Client: The target is small ribosomal subunit protein bS6 from Deferribacterales: MRVYETLFIVKPDLSQEDANKVFEQFKELIVKHNGKILHEEVWGKKTLAYKIQKFSEGYYFLINFEAEADFPKELERRFRLNESVIRFIVIKIDGKKFKLRNQPKKEETTPEEPKETVEEAKNEE

The starting nanobody, numbered sequentially along its chain, is: EVQLVESGGGVVQPGGSLRLSCAASGFTLSDSMVYWYRQAAGIERELIASIVYGGIIMYVDSVKGRFTISRDNSENTMYLQMNSLRAEDTGLYYCAAREPGMPPRGGKYLPGYWGQGTLVTVSS

The predicted pose of the binder on its target:
């Protein structure tokens, strides 16, 4: 099992809801091939600096997943066959670095809201 | 150790130009998604330009046609060429980056690596 990241773009003439269905189809594909979804992002519709397949916009989706080493080739084949997908990229991730960055401890960026601390710091005596 | 270090900020007259640089160390910029953000006083930080995977470049409407994002992979450095500068372009300019597999920070999938910012002042 290896870790991958994919970014793919769905054509803009779909509704957000229909673009999300395409996204769900590819998540199901990963799981059906013994993959595991580790993380997902929906960026929404974005405007491009230049056109892709005559479109100046697209819906962007990102997935981190685990899969067998031969699955990315099948994923790319299925992306190429889907007429709603106008661009895709699949990247192999260093699994050791991915696990270090995404350890299940408190990963938060929480709470150091700078705004409150000014008052709090001044109150310290 | 990961660092992003911006340079090239300064004071410039309206209509002028500046080129910002962002030197990266501790990771490979060419494998990453890379971004310029700016923050005017009293306003939240805004994304203004990015290069995402596959070399896809995005700009917000307010800078499109005036600003150009680029990177030099041999120097591990990215740039923002700013032309036709206006008073409303005044602010702190941050470079940011996200390596493949890096978790986002907060809502809107913010990049995990940030520079400290370089100040651009556009005034007559």
């Amino acid at each position: 099992m290896r870790v991958y990241e994919t970014l793919f773009i769905v054509k803009p003439d779909l509704s957000q809801e229909d673009a999300n269905k395409v996204f769900e189809q590819f998540k199901e594909l990963i799981v059906k091939h013994n993959g595991k979804i580790l993380h997902e992002e929906v960026w929404g519709k974005k405007t491009l600096a230049y056109k892709i397949q005559k479109f100046s916009e697209g819906y962007y989706f990102l997935i981190n997943f685990e899969a067998e080493a031969d699955f990315p080739k099948e994923l790319e084949r299925r992306f190429r066959l889907n007429e709603s997908v106008i661009r895709f990229i699949v990247i192999k991730i260093d699994g050791k670095k991915f696990k270090l960055r995404n350890q299940p401890k408190k990963e938060e960026t929480t709470p150091e809201e700078p705004k409150e601390t000014v008052e709090e710091a001044k109150n310290e005596e | 150790e990961v660092q992003l270090v911006e340079s090239g900020g300064g004071v410039v007259q309206p209509g002028g130009s500046l080129r910002l640089s962002c030197a990266a160390s501790g990771f490979t910029l060419s494998d990453s998604m890379v971004y310029w953000y700016r923050q005017a006083a009293g306003i939240e930080r805004e994304l203004i330009a990015s290069i995402v995977y596959g070399g896809i470049i995005m700009y917000v409407d307010s800078v499109k046609g005036r600003f150009t994002i680029s990177r030099d992979n041999s120097e591990n450095t990215m740039y923002l060429q700013m032309n036709s500068l206006r008073a409303e372009d005044t602010g702190l300019y941050y470079c940011a980056a996200r390596e493949p597999g890096m978790p986002p920070r907060g809502g809107k999938y913010l990049p995990g690596y940030w520079g400290q910012g370089t100040l651009v002042t556009v005034s007559s």

Consultant: Every structure and outcome here is predicted by computation, and none is measured.

Client: The first variant swaps the binder's M to H at position 58 and P to S at position 103. How does it fare?

Consultant: It is superior to the start by the score and becomes the parent, the design that further swaps build on. In CDR2, H58 keeps methionine's packing against target K46 and Y60 and adds a hydrogen bond to Y60. In CDR3, proline lies against target R101 and N102, whereas serine, in a shifted pose, meets H39 and bonds to N102 through its backbone. Either swap could be responsible.

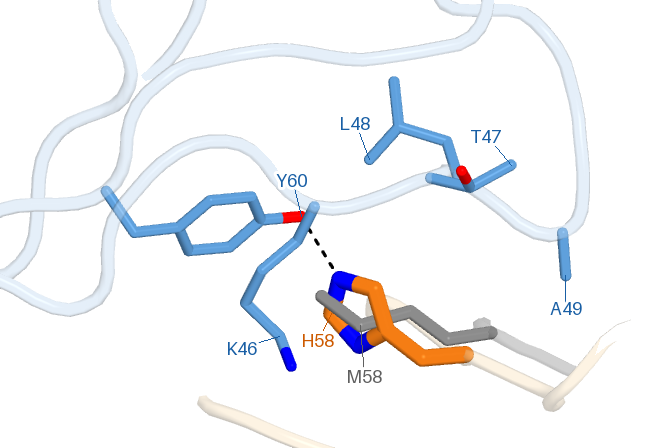
M to H at position 58, with the old side chain gray, the new one orange and target residues, including K46 and Y60, blue. Only one of the repeated predictions is pictured each time, with dashes for its possible hydrogen bonds; the text follows the consensus of the predictions, so the two can differ.

Client: What about H to W at position 58 with L to M at position 110?

Consultant: That variant is far inferior to the parent by the score. Tryptophan keeps target K46 but trades Y60 for packing and a bond to T47's backbone. Position 110 only grazes the target with either residue. The binder moves, losing links to target R101 and N102. The larger ring may fit poorly, though its effect isn't isolated.

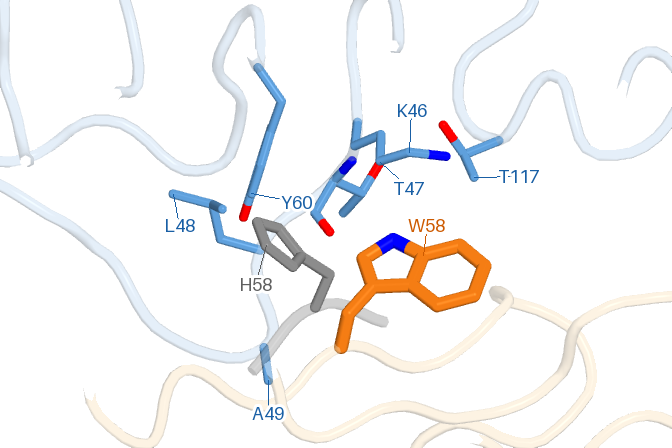
H to W at position 58, beside target K46, T47 and Y60.

Client: And M to A at position 102 with P to L at position 104?

Consultant: By the score, far inferior. Alanine still rests against target R101. Where proline only brushes target H39 and E41, leucine reaches L38, H39, N64, F98 and N102, but the pose changes and binder G101 loses its bond to target N102. Touching more residues need not mean fitting better.

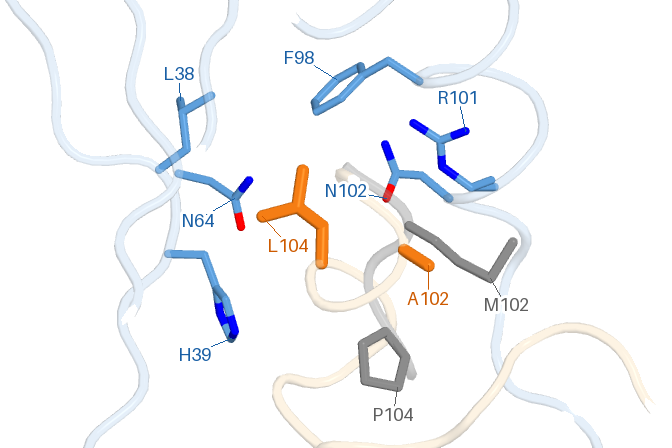
M to A at position 102 and P to L at position 104, with target H39, F98, R101 and N102.

Client: What does R to I at position 105 do?

Consultant: It is superior by the score, so this variant becomes the parent. Arginine skims target K105 and E112, while isoleucine has no lasting contact. Removing a positive charge near target K105 might help, but the contacts don't explain the gain: the shifted binder even loses the links from its E99 and G101 to target R101 and N102.

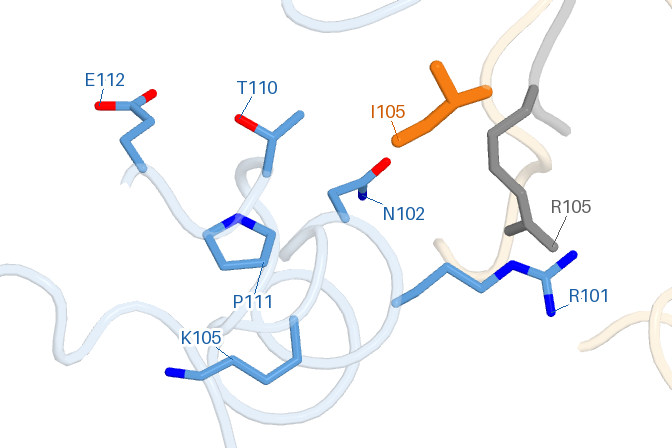
R to I at position 105, with target R101, N102, K105 and E112.

Client: How about G to R at position 54?

Consultant: The score rates it far inferior. Glycine lies lightly against target R87 and I89. Arginine presses on I89, and the binder resettles with its H58 against target L48. A long, positive side chain may be awkward so near target R87.

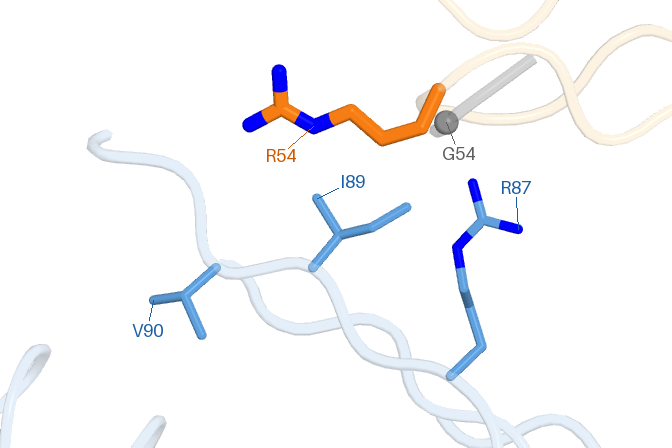
G to R at position 54, near target R87 and I89.

Client: And L to F at position 110?

Consultant: This one is inferior by the score, by a wide margin. Neither residue holds a contact with the target, yet the pose moves and binder Y109 comes away from target W43. The ring may disturb its neighbour's placement.

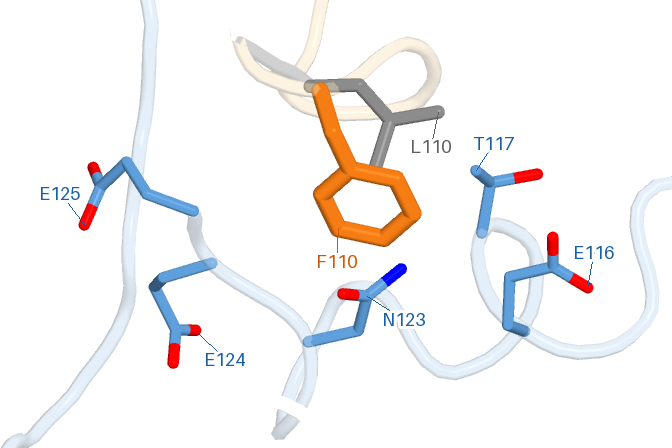
L to F at position 110, with target E116, T117 and N123.

Client: What happens with M to Q at position 102?

Consultant: The variant is superior by the score and is carried forward as the parent. Methionine's backbone bond to target R101 gives way to glutamine packing against that residue. In the adjusted pose, binder E99 regains its salt bridge to R101, and the backbones of binder G101 and S103 bond to target N102 again. A polar side chain may seat the loop better against this polar patch.

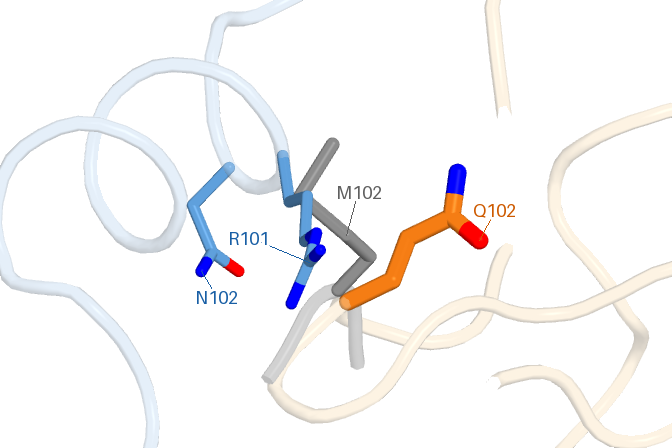
M to Q at position 102, beside target R101 and N102.

Client: What of V to W at position 52 with Y to D at position 53?

Consultant: Together they are far inferior by the score, and no reliable pose emerges. In the parent, valine sits against target L7 and W43, while tyrosine covers E5, L7, I89 and I91 and hydrogen-bonds to E5. Tryptophan may be too bulky, and aspartate would bring a negative charge toward E5. Either could do the damage.

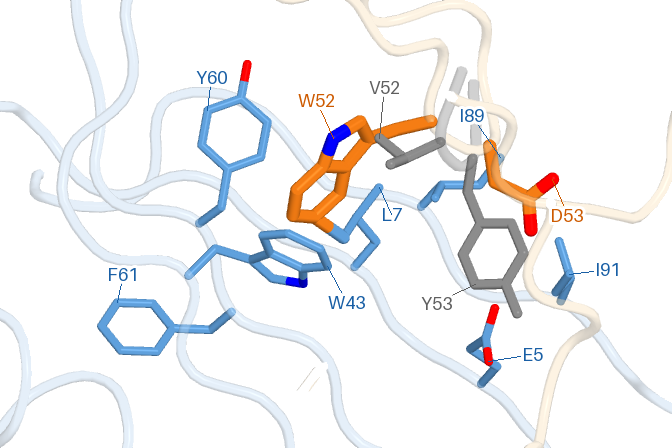
V to W at position 52 and Y to D at position 53, with target E5, L7, W43 and I91.

Client: How does P to F at position 100 compare?

Consultant: It is far inferior by the score. Proline nestles against target I91 and I93, with its backbone bonded to R101. The variant can't be placed with confidence, which suggests that hydrophobic character alone is not enough here.

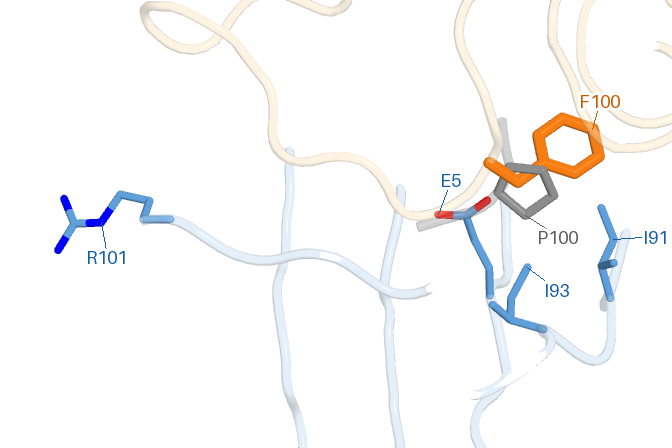
P to F at position 100, near target I91, I93 and R101.

Client: And I to P at position 56?

Consultant: By the score, it is greatly inferior. Isoleucine lies against target I52 and R87, while the proline variant's pose is uncertain. Proline restricts the backbone and removes its amide hydrogen, which may distort CDR2 just where binder I57 bonds to the backbone of target A49.

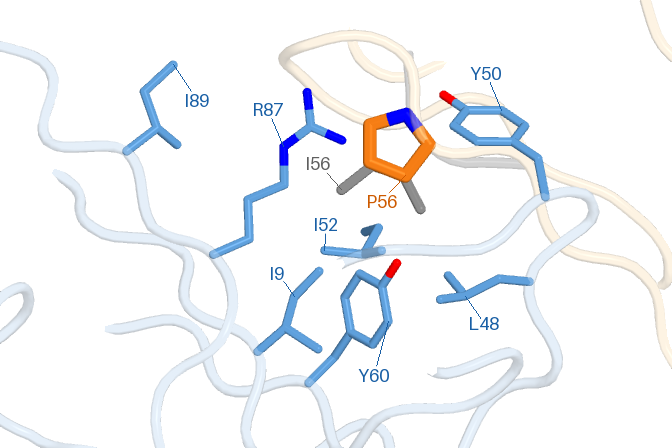
I to P at position 56, with target I52 and R87.

Client: What about E to Q at position 99 with Y to F at position 113?

Consultant: The pair is far inferior by the score. Neutral glutamine loses glutamate's packing and salt bridge with target R101. Phenylalanine brushes target K105, where tyrosine has no stable contact. The shifted binder brings its I105 against target P104 but loses backbone bonds to N102. The missing charge is a plausible cause, though the swaps aren't separated.

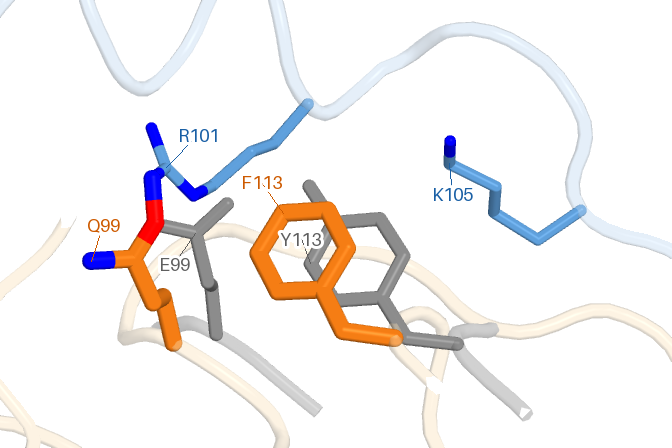
E to Q at position 99 and Y to F at position 113, with target R101 and K105.

Client: And E to Y at position 99 with Y to R at position 109?

Consultant: That is also far inferior by the score, with no dependable pose. It removes both the acid that pairs with target R101 and the tyrosine that lies across E41, V42 and W43, bonding to V42's backbone. Either loss could matter.

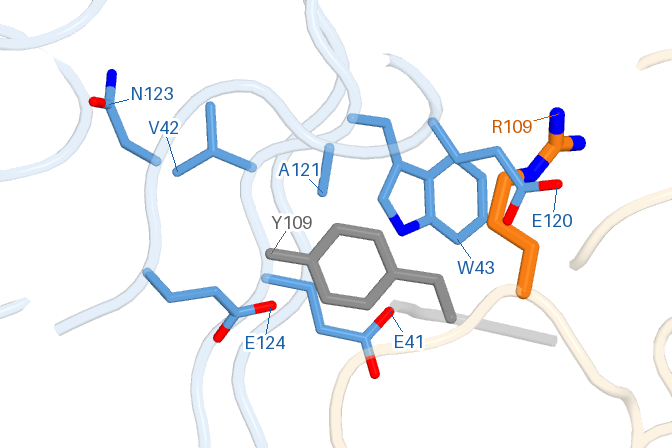
Y to R at position 109, near target E41, V42 and W43.

Client: What comes of K to T at position 108?

Consultant: A variant far inferior by the score. The pose changes, but neither lysine nor threonine steadily touches the target, so the contacts leave this unexplained.

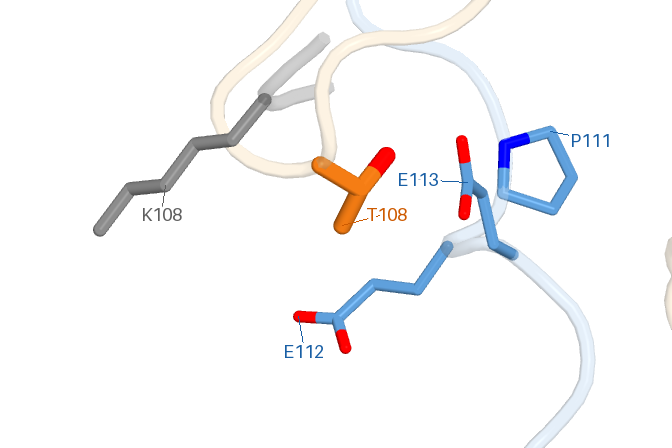
K to T at position 108, with target P111, E112 and E113.

Client: How about M to Y at position 33, in CDR1?

Consultant: The score marks it as far inferior. Tyrosine keeps methionine's contact with target W43 and adds a hydrogen bond to E5, but binder Y53 loses its hold on E5 and L7. The altered pose also gains contacts with target L48 and Y50. The new tyrosine seems to displace Y53, at a cost these gains don't repay.

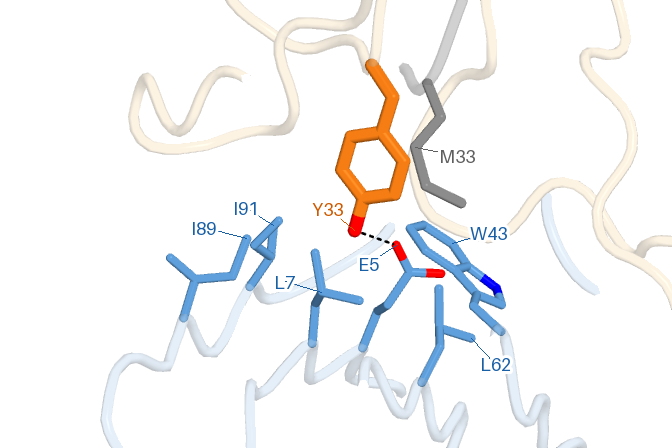
M to Y at position 33, beside target E5, L7 and W43.

Client: And H to E at position 58?

Consultant: It comes out far inferior by the score. Histidine packs against target K46 and Y60 and bonds to Y60, whereas glutamate yields no trustworthy pose. An acid might look suited to K46, but this spot seems to prefer an uncharged residue that fits against Y60.

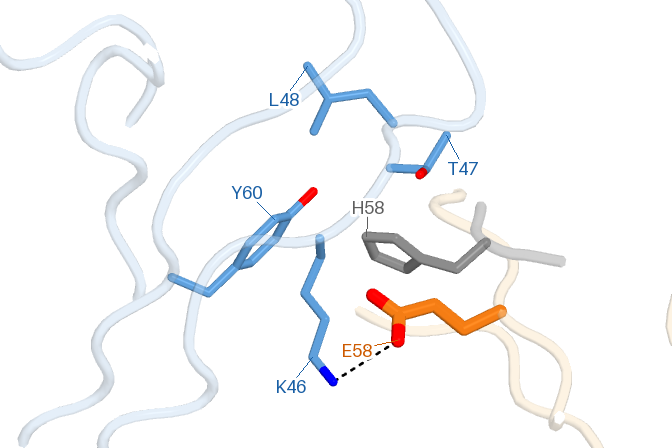
H to E at position 58, near target K46 and Y60.

Client: What does P to K at position 100 give?

Consultant: A result far inferior by the score, with the binder's placement unresolved. Lysine would put a flexible, positive chain where proline meets target I91 and I93, close to the positive R101. Since phenylalanine also fares badly, proline's compact, rigid shape probably matters.

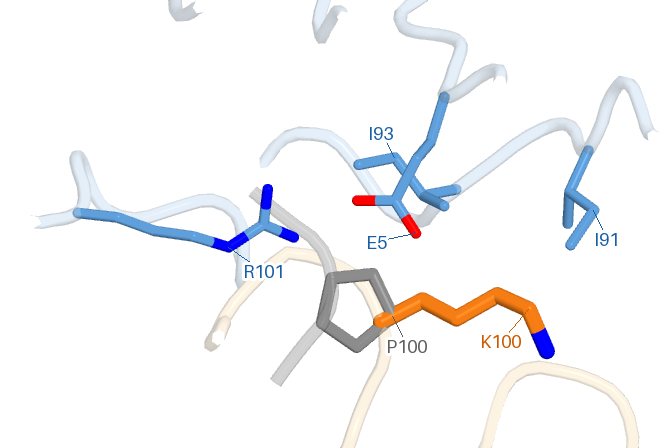
P to K at position 100, with target I91, I93 and R101.

Client: And G to P at position 54?

Consultant: By the score, this is far inferior. Proline, like glycine, only grazes target R87 and I89. As the pose moves, binder I56 gains target Y60, but binder Y53 stops packing against E5. Taken with the arginine result, this suggests the turn needs glycine's small size or backbone freedom.

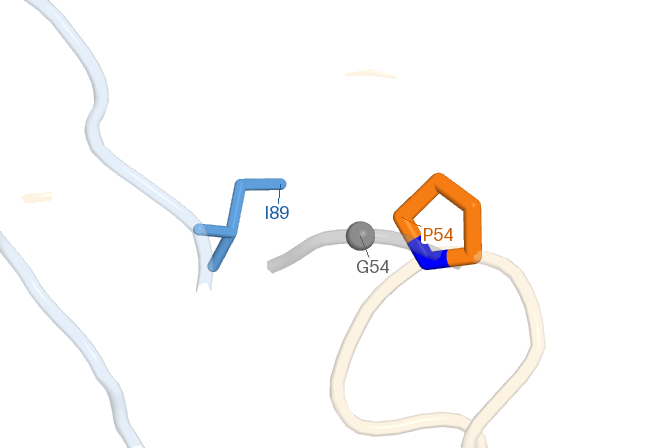
G to P at position 54, beside target I89.

Client: Which design is best overall?

Consultant: The one combining M to H at position 58, M to Q at position 102, P to S at position 103 and R to I at position 105. It is far superior to the start by the score, and its interface is predicted with confidence: EVQLVESGGGVVQPGGSLRLSCAASGFTLSDSMVYWYRQAAGIERELIASIVYGGIIHYVDSVKGRFTISRDNSENTMYLQMNSLRAEDTGLYYCAAREPGQSPIGGKYLPGYWGQGTLVTVSS

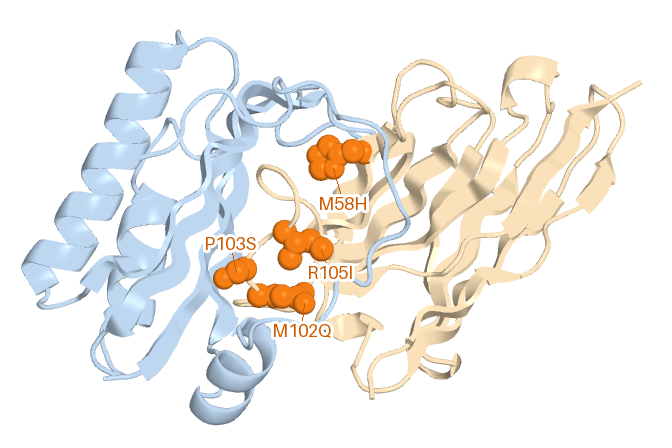
The whole final complex, with the target pale blue, the binder pale orange and side chains that differ from the start as orange spheres.

Client: So what does this target want from a binder?

Consultant: The predictions favor hydrophobic cover over the target's strands, with binder M33, V52 and Y109 around target W43, binder Y53 spanning L7, I89 and I91 while bonding to E5, and compact P100 against target I91 and I93. In CDR2 they favor glycine at 54, isoleucine at 56, a backbone bond from 57 to target A49, and histidine at 58 against target Y60.

Around that core they favor polar partners: binder R98 opposite target E41, and an acid at 99, glutamine at 102 and backbone bonds from G101 and S103 facing target R101 and N102. Isoleucine is preferred to arginine at 105.

They disfavor proline at 54 or 56, arginine at 54, glutamate at 58, large side chains at 100 and a competing tyrosine at 33. They also favor keeping binder K108 and L110, even though neither steadily touches the target.